Q: What surface does this antibody Fv cover on its target, a DUF5666 domain-containing protein from Alphaproteobacteria?

A: It covers a short, charged loop and a largely hydrophobic patch on the neighboring strands. All structures and binding effects here come from prediction, not from laboratory measurement.

Q: The target sequence is: MSLFHHAPAACLLAIFFAAQPSLADRAAAHHTYVTKYNPDKIVSLKGTISSVDYRNPHIFFEITVTSRDGSTTTWRVETEAIAKAQAKDLSESKLQVGTAVVVTGWMSRTGEAEIGLKSISIGAKTYTIRNTAR

The starting binder, numbered sequentially along each chain, is: VH: QVQLVQSGSELKKPGASVKVSCKASGYTFTSHNMHWVRQAPGQGLEWMGWIDAKTGKPTYADDFKGRFVFSLDTSVSTAYLQISSLKAEDTAVYYCARIRSDTSQLSYWGQGTLVTVSS VL: DIVMTQSPLSLPVTPGEPASISCKSSQSLYDFLSGKIRLAWYLQKPGQSPQLLIYWASKRASGVPDRFSGSGSGTDFTLKISRVEAEDVGVYYCKQSLDGIAFGQGTKLEIK

The two are predicted to dock like this:
């Protein structure tokens, strides 16, 4: 009887500790996007990269978008961790200031000029970083 | 201080051409687009379009696609409006204007250039 | 195209009295990308270039006296002057900037 209580608990603790880093990474990524960005408001914006912060835990960059009335707005774009972006072939060399891009993603829930990135088009190539806001 | 100073009034005959200048000062010329606005005598304001100050690419309002040409000379921080094949109905004051970034609205205006077209 | 319609087109006012100008757009001026209402008001004083009074429907531009106020949403907008002064004489224009730029016809404010 004591072997069943101790053996199951010890096995679960050992497995749980061994998996802890990857579970935390997955949970953090999922919760950040859904809590900040609205999955029902997807947009595409054409602009020029004006700044880049290619670092963990998430890559950020800004694009400058010119509207039909000739006014400009700077949009902050949140992507993913470096490893995930590189797995999708979105290397730092592709995110350079002055690059013309089309950004597709989910708009901020707060109405700020901020987007959670779904995909980015640079020239003829499209890089999809995330398929859902979730 | 941002200033937009336009060239003097013009008296032209139908069929001629005119080139209005707008010299900018007090800011980095290539960092802000330049707009043009028309006002016929006793009439309201008409937006004509804008020119990208960095690339020189113009965007025209539908009614101004044709005889109206926007251009730049960045070496002297000057925007130009050229009107070819002038008609009597082109008689107007022509303004250059720039958007102020914090309001996203046309907030800096030239003094206007009167172009009169009469036979 | 977004059509901007002002009323009245002529507005004689006794100094010290309030004034109200209406502007209607043919479609909503709400910009879902910025969360702003892309409606502005301008004053063109006699012999002068236009000057910005109100932007985003209700925000006063720098240096504009607090007797000027803007309101409205959707397609109906109002500029109010709580007490008209002699220096307020001129033509008032509403302007949309959601789809290109278009001005209303203007409202000429005159002192009786």
């Amino acid at each position: 009887m004591s072997l069943f209580h101790h053996a199951p608990a010890a096995c679960l603790l050992a497995i749980f500790f061994a998996a802890q880093p990857s579970l935390a990474d997955r949970a953090a990524a999922h919760h950040t996007y859904v809590t900040k960005y609205n999955p029902d408001k997807i947009v595409s914006l054409k602009g020029t990269i004006s700044s880049v912060d290619y670092r963990n835990p998430h890559i950020f960059f800004e694009i400058t978008v010119t509207s039909r009335d000739g006014s400009t707005t700077t949009w902050r774009v949140e992507t993913e961790a470096i490893a995930k972006a590189q797995a999708k072939d979105l290397s730092e060399s592709k995110l350079q200031v002055g690059t013309a891009v089309v950004v597709t993603g989910w708009m901020s829930r707060t109405g700020e000029a901020e987007i959670g990135l779904k995909s980015i088009s640079i020239g003829a190539k499209t890089y999809t970083i995330r398929n859902t806001a979730r | 201080q941002v200033q937009l100073v336009q060239s003097g009034s013009e008296l032209k005959k139908p069929g001629a051409s005119v080139k209005v200048s707008c010299k900018a000062s007090g800011y980095t010329f290539t960092s802000h687009n330049m707009h043009w606005v028309r006002q016929a005598p006793g009439q309201g304001l008409e937006w004509m379009g804008w020119i990208d100050a960095k690339t020189g690419k113009p965007t025209y309002a539908d009614d101004f696609k044709g005889r109206f040409v926007f251009s730049l000379d960045t070496s002297v921080s000057t925007a130009y409006l050229q009107i070819s094949s002038l008609k009597a109905e082109d008689t107007a004051v022509y303004y250059c204007a720039r958007i102020r970034s914090d309001t996203s609205q046309l907030s800096y205006w030239g003094q206007g250039t009167l172009v009169t077209v009469s036979s | 195209d977004i059509v901007m319609t002002q009323s009245p087109l002529s507005l004689p006012v006794t100094p010290g009295e309030p004034a109200s100008i209406s502007c209607k757009s043919s479609q909503s001026l709400y910009d879902f990308l910025s969360g702003k209402i892309r409606l502005a008001w301008y004053l063109q004083k006699p012999g002068q270039s236009p000057q910005l009074l109100i932007y985003w429907a209700s925000k006063r531009a720098s240096g504009v006296p607090d007797r000027f106020s803007g309101s409205g949403s959707g397609t109906d907008f109002t500029l109010k002057i709580s007490r008209v002064e002699a220096e307020d004489v001129g033509v008032y224009y509403c302007k949309q900037s959601l789809d290109g730029i278009a001005f209303g016809q203007g409202t000429k404010l005159e002192i009786k």

How do they meet, taking residues labelled heavy or light as the binder's and all others as the target's?

A: At the loop, light D99 forms a salt bridge with R68 and light R38 with D69, while heavy N33 and heavy W50 hydrogen-bond to the backbone. Light F32 and light L33 cover the patch formed by V43, L45, W75 and M107.

Q: What happens when a trial combines heavy D102K, heavy S107Y and light R38T?

A: Predicted binding is reduced. The two heavy CDR-H3 residues have no steady contact beforehand, whereas light R38, in CDR-L1, pairs with D69 and hydrogen-bonds to S71. The variant cannot be placed reliably. Losing that positive charge is a plausible cause, but the mutations are not separated.

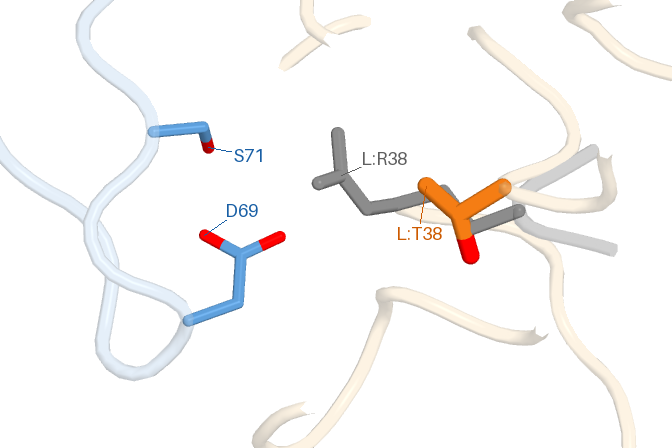
Light R38T is shown near D69 and S71, with the old side chain gray, the new one orange and target residues blue. Only one of the repeated predictions is pictured each time, with dashes for its possible hydrogen bonds; only those that persist from model to model count as bonds in the text.

Q: What about heavy D102F?

A: It is predicted to strengthen binding and becomes the current lead. Neither side chain touches the target steadily, and heavy W50 loses its hydrogen bond to the R68 backbone, so the contacts do not explain the gain.

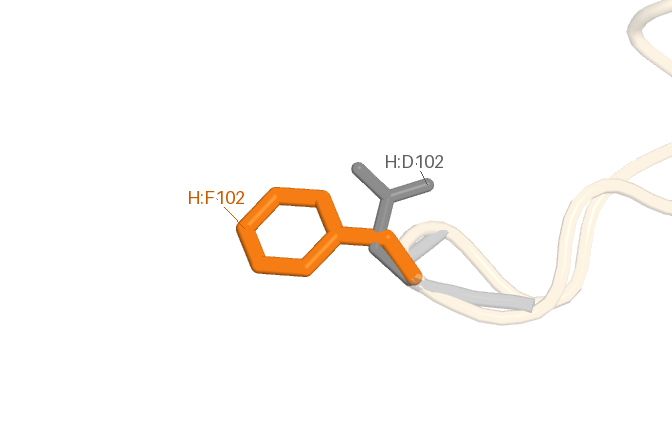
Heavy D102F is shown with no target residue close enough to draw.

Q: How does light L33Q compare with the current lead?

A: It is expected to be a much weaker binder. The CDR-L1 leucine rests against V43, L45 and M107, and with glutamine no dependable pose emerges. A polar amide probably suits this greasy patch poorly.

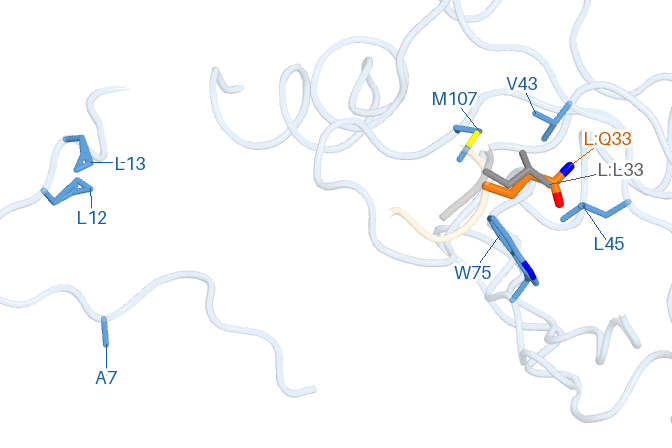
Light L33Q is shown with nearby target residues including V43, L45, W75 and M107.

Q: And heavy S104I?

A: Predicted binding is essentially unchanged, so the serine stays. It only grazes D69 from CDR-H3, and isoleucine grazes D69 and S71, while heavy W50 loses contact with T66. The extra bulk seems tolerated without adding anything useful.

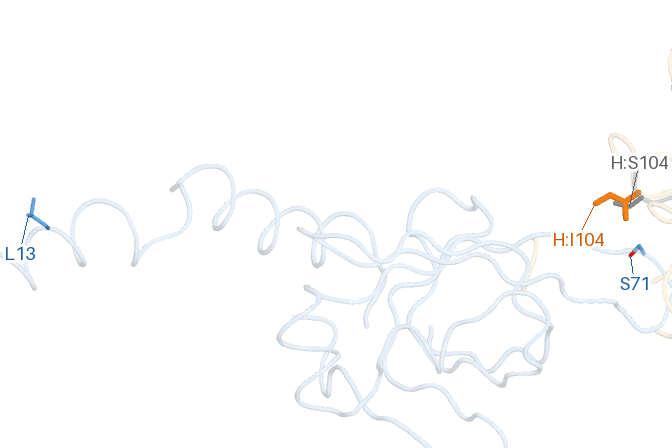
Heavy S104I is shown beside L13 and S71.

Q: What does light K36S do?

A: The calculation strongly disfavors it. This CDR-L1 lysine makes no steady target contact, yet the serine variant has no trustworthy placement. Direct contacts offer no explanation.

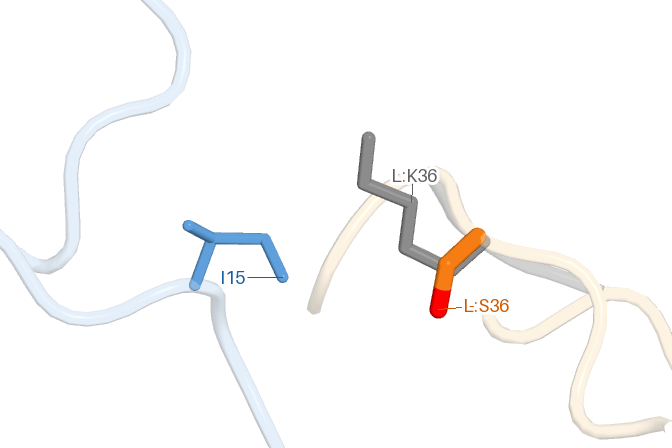
Light K36S is shown near I15.

Q: How does light R38N fare?

A: Predicted affinity is far lower. Arginine forms a salt bridge with D69, and with asparagine the complex is left uncertain. A shorter, neutral side chain cannot supply that charge pairing, which likely accounts for the drop.

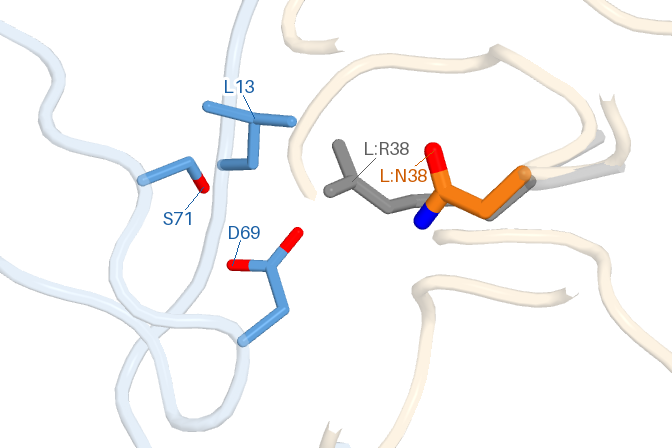
Light R38N is shown with L13, D69 and S71.

Q: What comes of heavy S104G?

A: It is predicted to weaken binding sharply. Serine only brushes D69, but the glycine variant settles into no clear pose. Since isoleucine is tolerated here, glycine may make CDR-H3 too flexible.

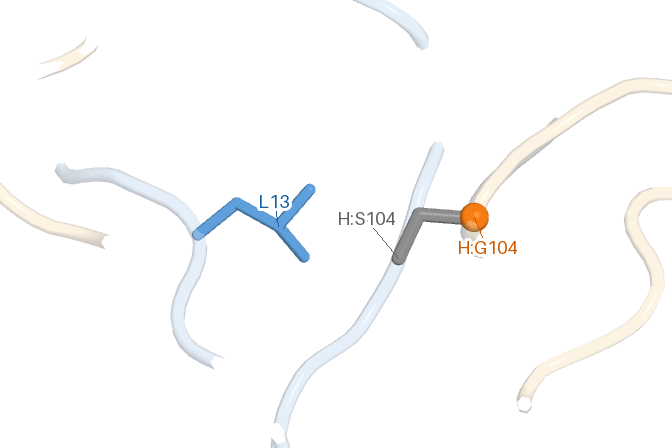
Heavy S104G is shown near L13.

Q: Suppose light S34W, light G100E and light I101K go in together?

A: Predicted binding is greatly reduced. Beforehand, light S34 in CDR-L1 has no steady partner, while in CDR-L3 light G100 skims R68 and D69 and light I101 lies against D69. The variant has no reliable arrangement, and this trial cannot assign the loss to any one mutation.

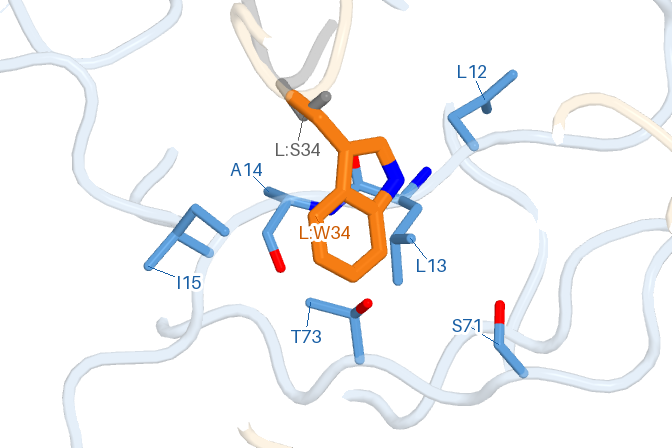
Light S34W is shown with nearby target residues including L13, S71 and T73.

Q: What is the effect of heavy H35R?

A: The variant is expected to be a far weaker binder. The CDR-H1 histidine sits against G70, and with arginine the docking becomes doubtful. A long, charged side chain may not fit so close to the loop's backbone.

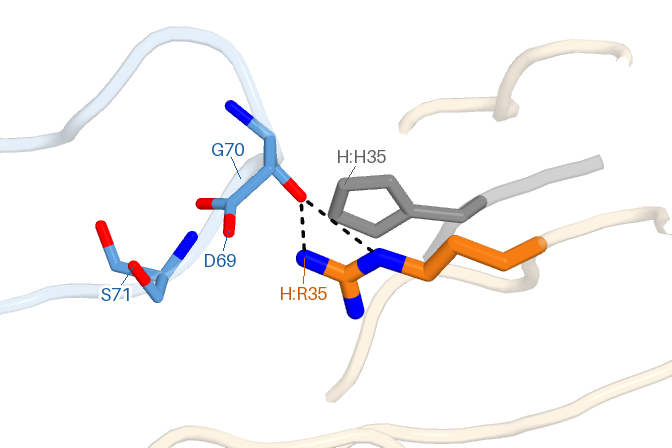
Heavy H35R is shown beside D69, G70 and S71.

Q: And light L33F?

A: It is heavily disfavored by the calculation. Leucine's contacts with V43, L45 and M107 give way to an unresolved pose. Phenylalanine is hydrophobic too, so the patch probably selects for size and shape as well.

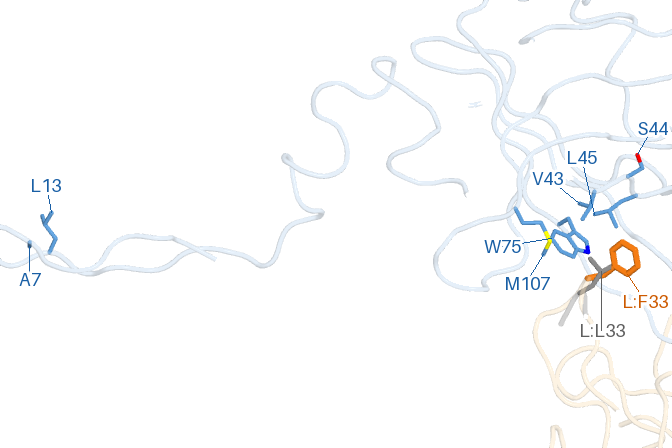
Light L33F is shown with nearby target residues including V43, L45, W75 and M107.

Q: What does light G100E do alone?

A: Predicted affinity is higher, making this the current lead. Where glycine only skims R68 and D69, glutamate lies along R68 and forms a salt bridge with it. A second acid beside light D99 appears to suit that arginine. The earlier combination containing this mutation evidently masked its benefit.

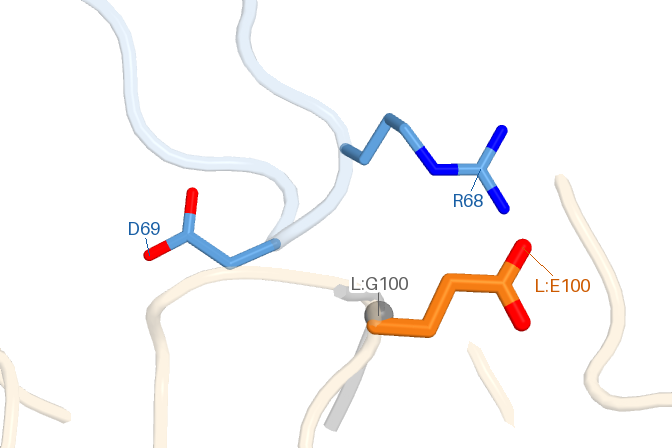
Light G100E is shown with R68 and D69.

Q: How about heavy W50T, light L33P and light D99A together?

A: They are predicted to weaken binding greatly. In the current lead, heavy W50 in CDR-H2 covers T66 and G70, light L33 meets V43, L45 and M107, and light D99 pairs with R68. No credible pose remains. Aromatic surface, hydrophobic fit and charge all change at once, so their shares are unknown.

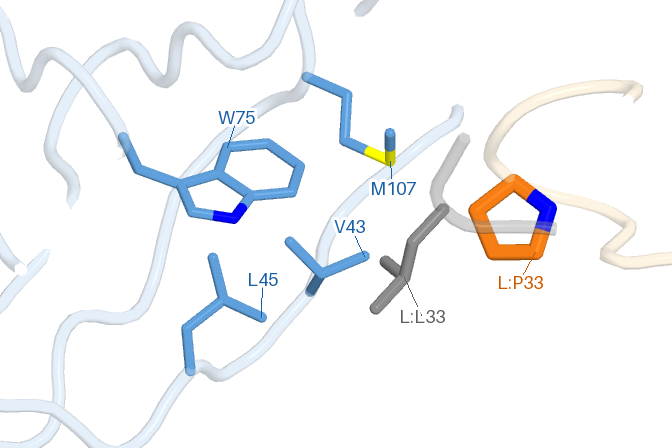
Light L33P is shown with V43, L45, W75 and M107.

Q: What follows from heavy T103S, light L33I and light R38K?

A: Predicted binding is improved, and all three enter the current lead. Heavy 103 in CDR-H3 has no steady contact either way. Light I33 trades leucine's contacts with V43, L45 and M107 for one with V65, plus a hydrogen bond from its backbone to W75. Light K38 forms a salt bridge with D69, where the arginine by now only grazes D69 and S71. Both light mutations keep their chemical class and may refine the fit, though neither is isolated.

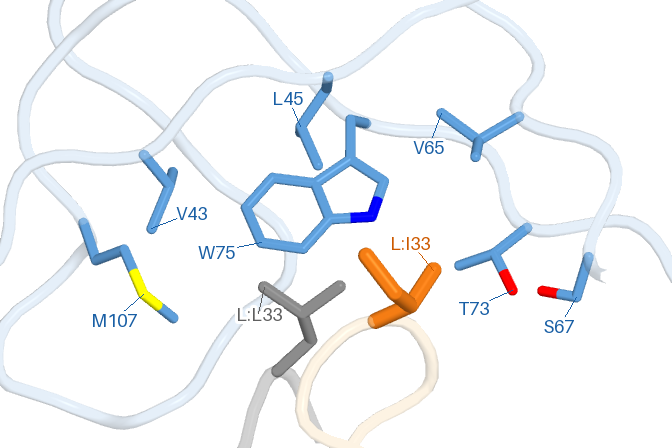
Light L33I is shown with nearby target residues including L45, V65, W75 and M107.

Q: What about heavy I99P?

A: The calculation favors it, and it is carried forward. Isoleucine in CDR-H3 touches S71, whereas proline has no steady contact. Elsewhere, heavy W50 gains contact with D69, and in the framework the heavy Y60 backbone hydrogen-bonds to R68 while heavy D62 forms a salt bridge with it. Light D99 loses its own bridge to R68. Proline may act indirectly, shaping CDR-H3 so that the target loop sits differently.

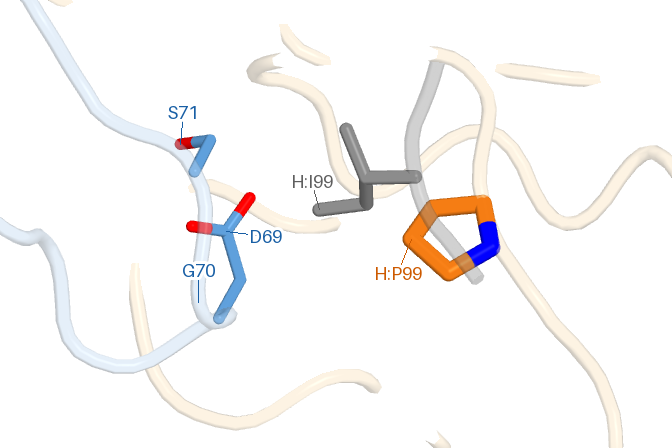
Heavy I99P is shown near D69, G70 and S71.

Q: How does light S34Q turn out?

A: Predicted affinity is lower. Serine just reaches T73, while glutamine hydrogen-bonds to S71 and T73. The contacts do not explain the loss, but they show that added hydrogen bonds need not improve a design.

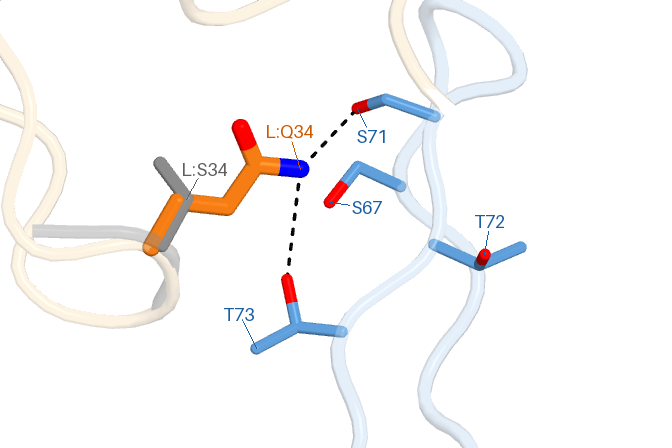
Light S34Q is shown with S67, S71, T72 and T73.

Q: And light S34P?

A: It is expected to be a much weaker binder. The faint contact moves from T73 to G111, and light I33 gains contacts with W75, M107 and G111. However, light F32 leaves L45, and heavy Y60 and heavy D62 lose their bonds to R68. Proline probably reshapes CDR-L1 and shifts the whole interface.

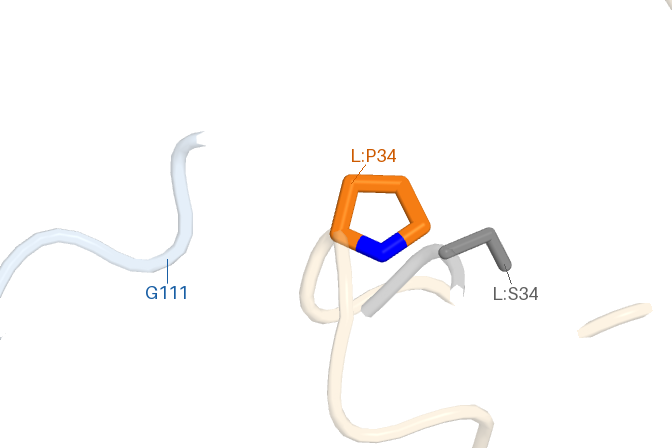
Light S34P is shown near G111.

Q: What does light I33Q do?

A: Predicted binding is greatly reduced. Isoleucine touches V65 and bonds through its backbone to W75. Glutamine instead lies against L45 and W75, without that bond, and light F32 loses L45. As with light L33Q, a polar side chain seems ill suited to this patch.

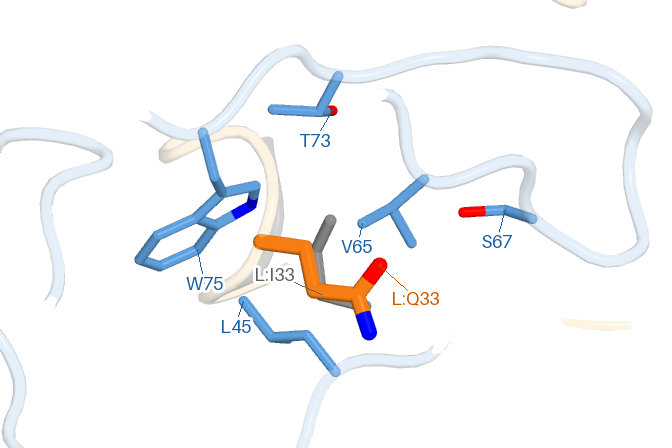
Light I33Q is shown with L45, V65, S67, T73 and W75.

Q: Which design is best overall?

A: It is the one carrying heavy I99P, D102F and T103S with light L33I, R38K and G100E. It is expected to be a far stronger binder than the start, and its interface is predicted with confidence.

Its sequence is: VH: QVQLVQSGSELKKPGASVKVSCKASGYTFTSHNMHWVRQAPGQGLEWMGWIDAKTGKPTYADDFKGRFVFSLDTSVSTAYLQISSLKAEDTAVYYCARPRSFSSQLSYWGQGTLVTVSS VL: DIVMTQSPLSLPVTPGEPASISCKSSQSLYDFISGKIKLAWYLQKPGQSPQLLIYWASKRASGVPDRFSGSGSGTDFTLKISRVEAEDVGVYYCKQSLDEIAFGQGTKLEIK

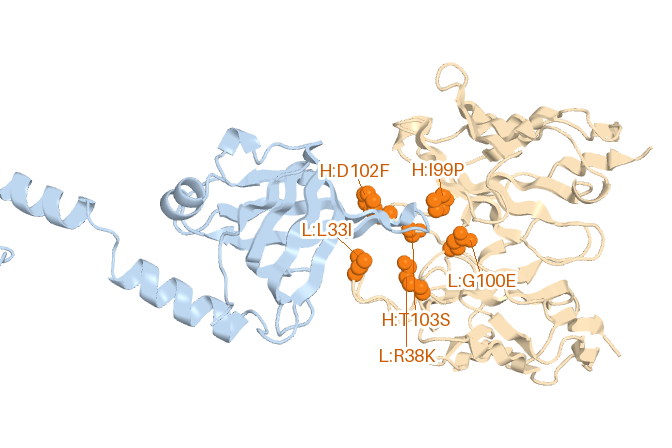
The final complex is shown with the target pale blue, the binder pale orange and the side chains that differ from the start as orange spheres.

Q: What does this target want from a binder?

A: At the loop, the predictions favor complementary charges. R68 takes acids at light E100 and heavy D62, despite the like charge of heavy K65 nearby. D69 takes a positive side chain at light 38, here lysine, with hydrogen bonds from light S97 and heavy S104. Heavy W50 lays its broad ring over T66, D69 and G70, and heavy N33 bonds to the G70 backbone.

On the strands, they favor hydrophobic residues of the right shape: aromatic light F32 against L45, W75 and M107, and aliphatic light I33 against V65. In CDR-H3, they favor proline at heavy 99 and phenylalanine at heavy 102, whose backbone bonds to that of T72 in the final model.

They argue against glutamine or phenylalanine at light 33, glutamine or proline at light 34, serine at light 36, a short neutral residue at light 38, arginine at heavy 35 and glycine at heavy 104.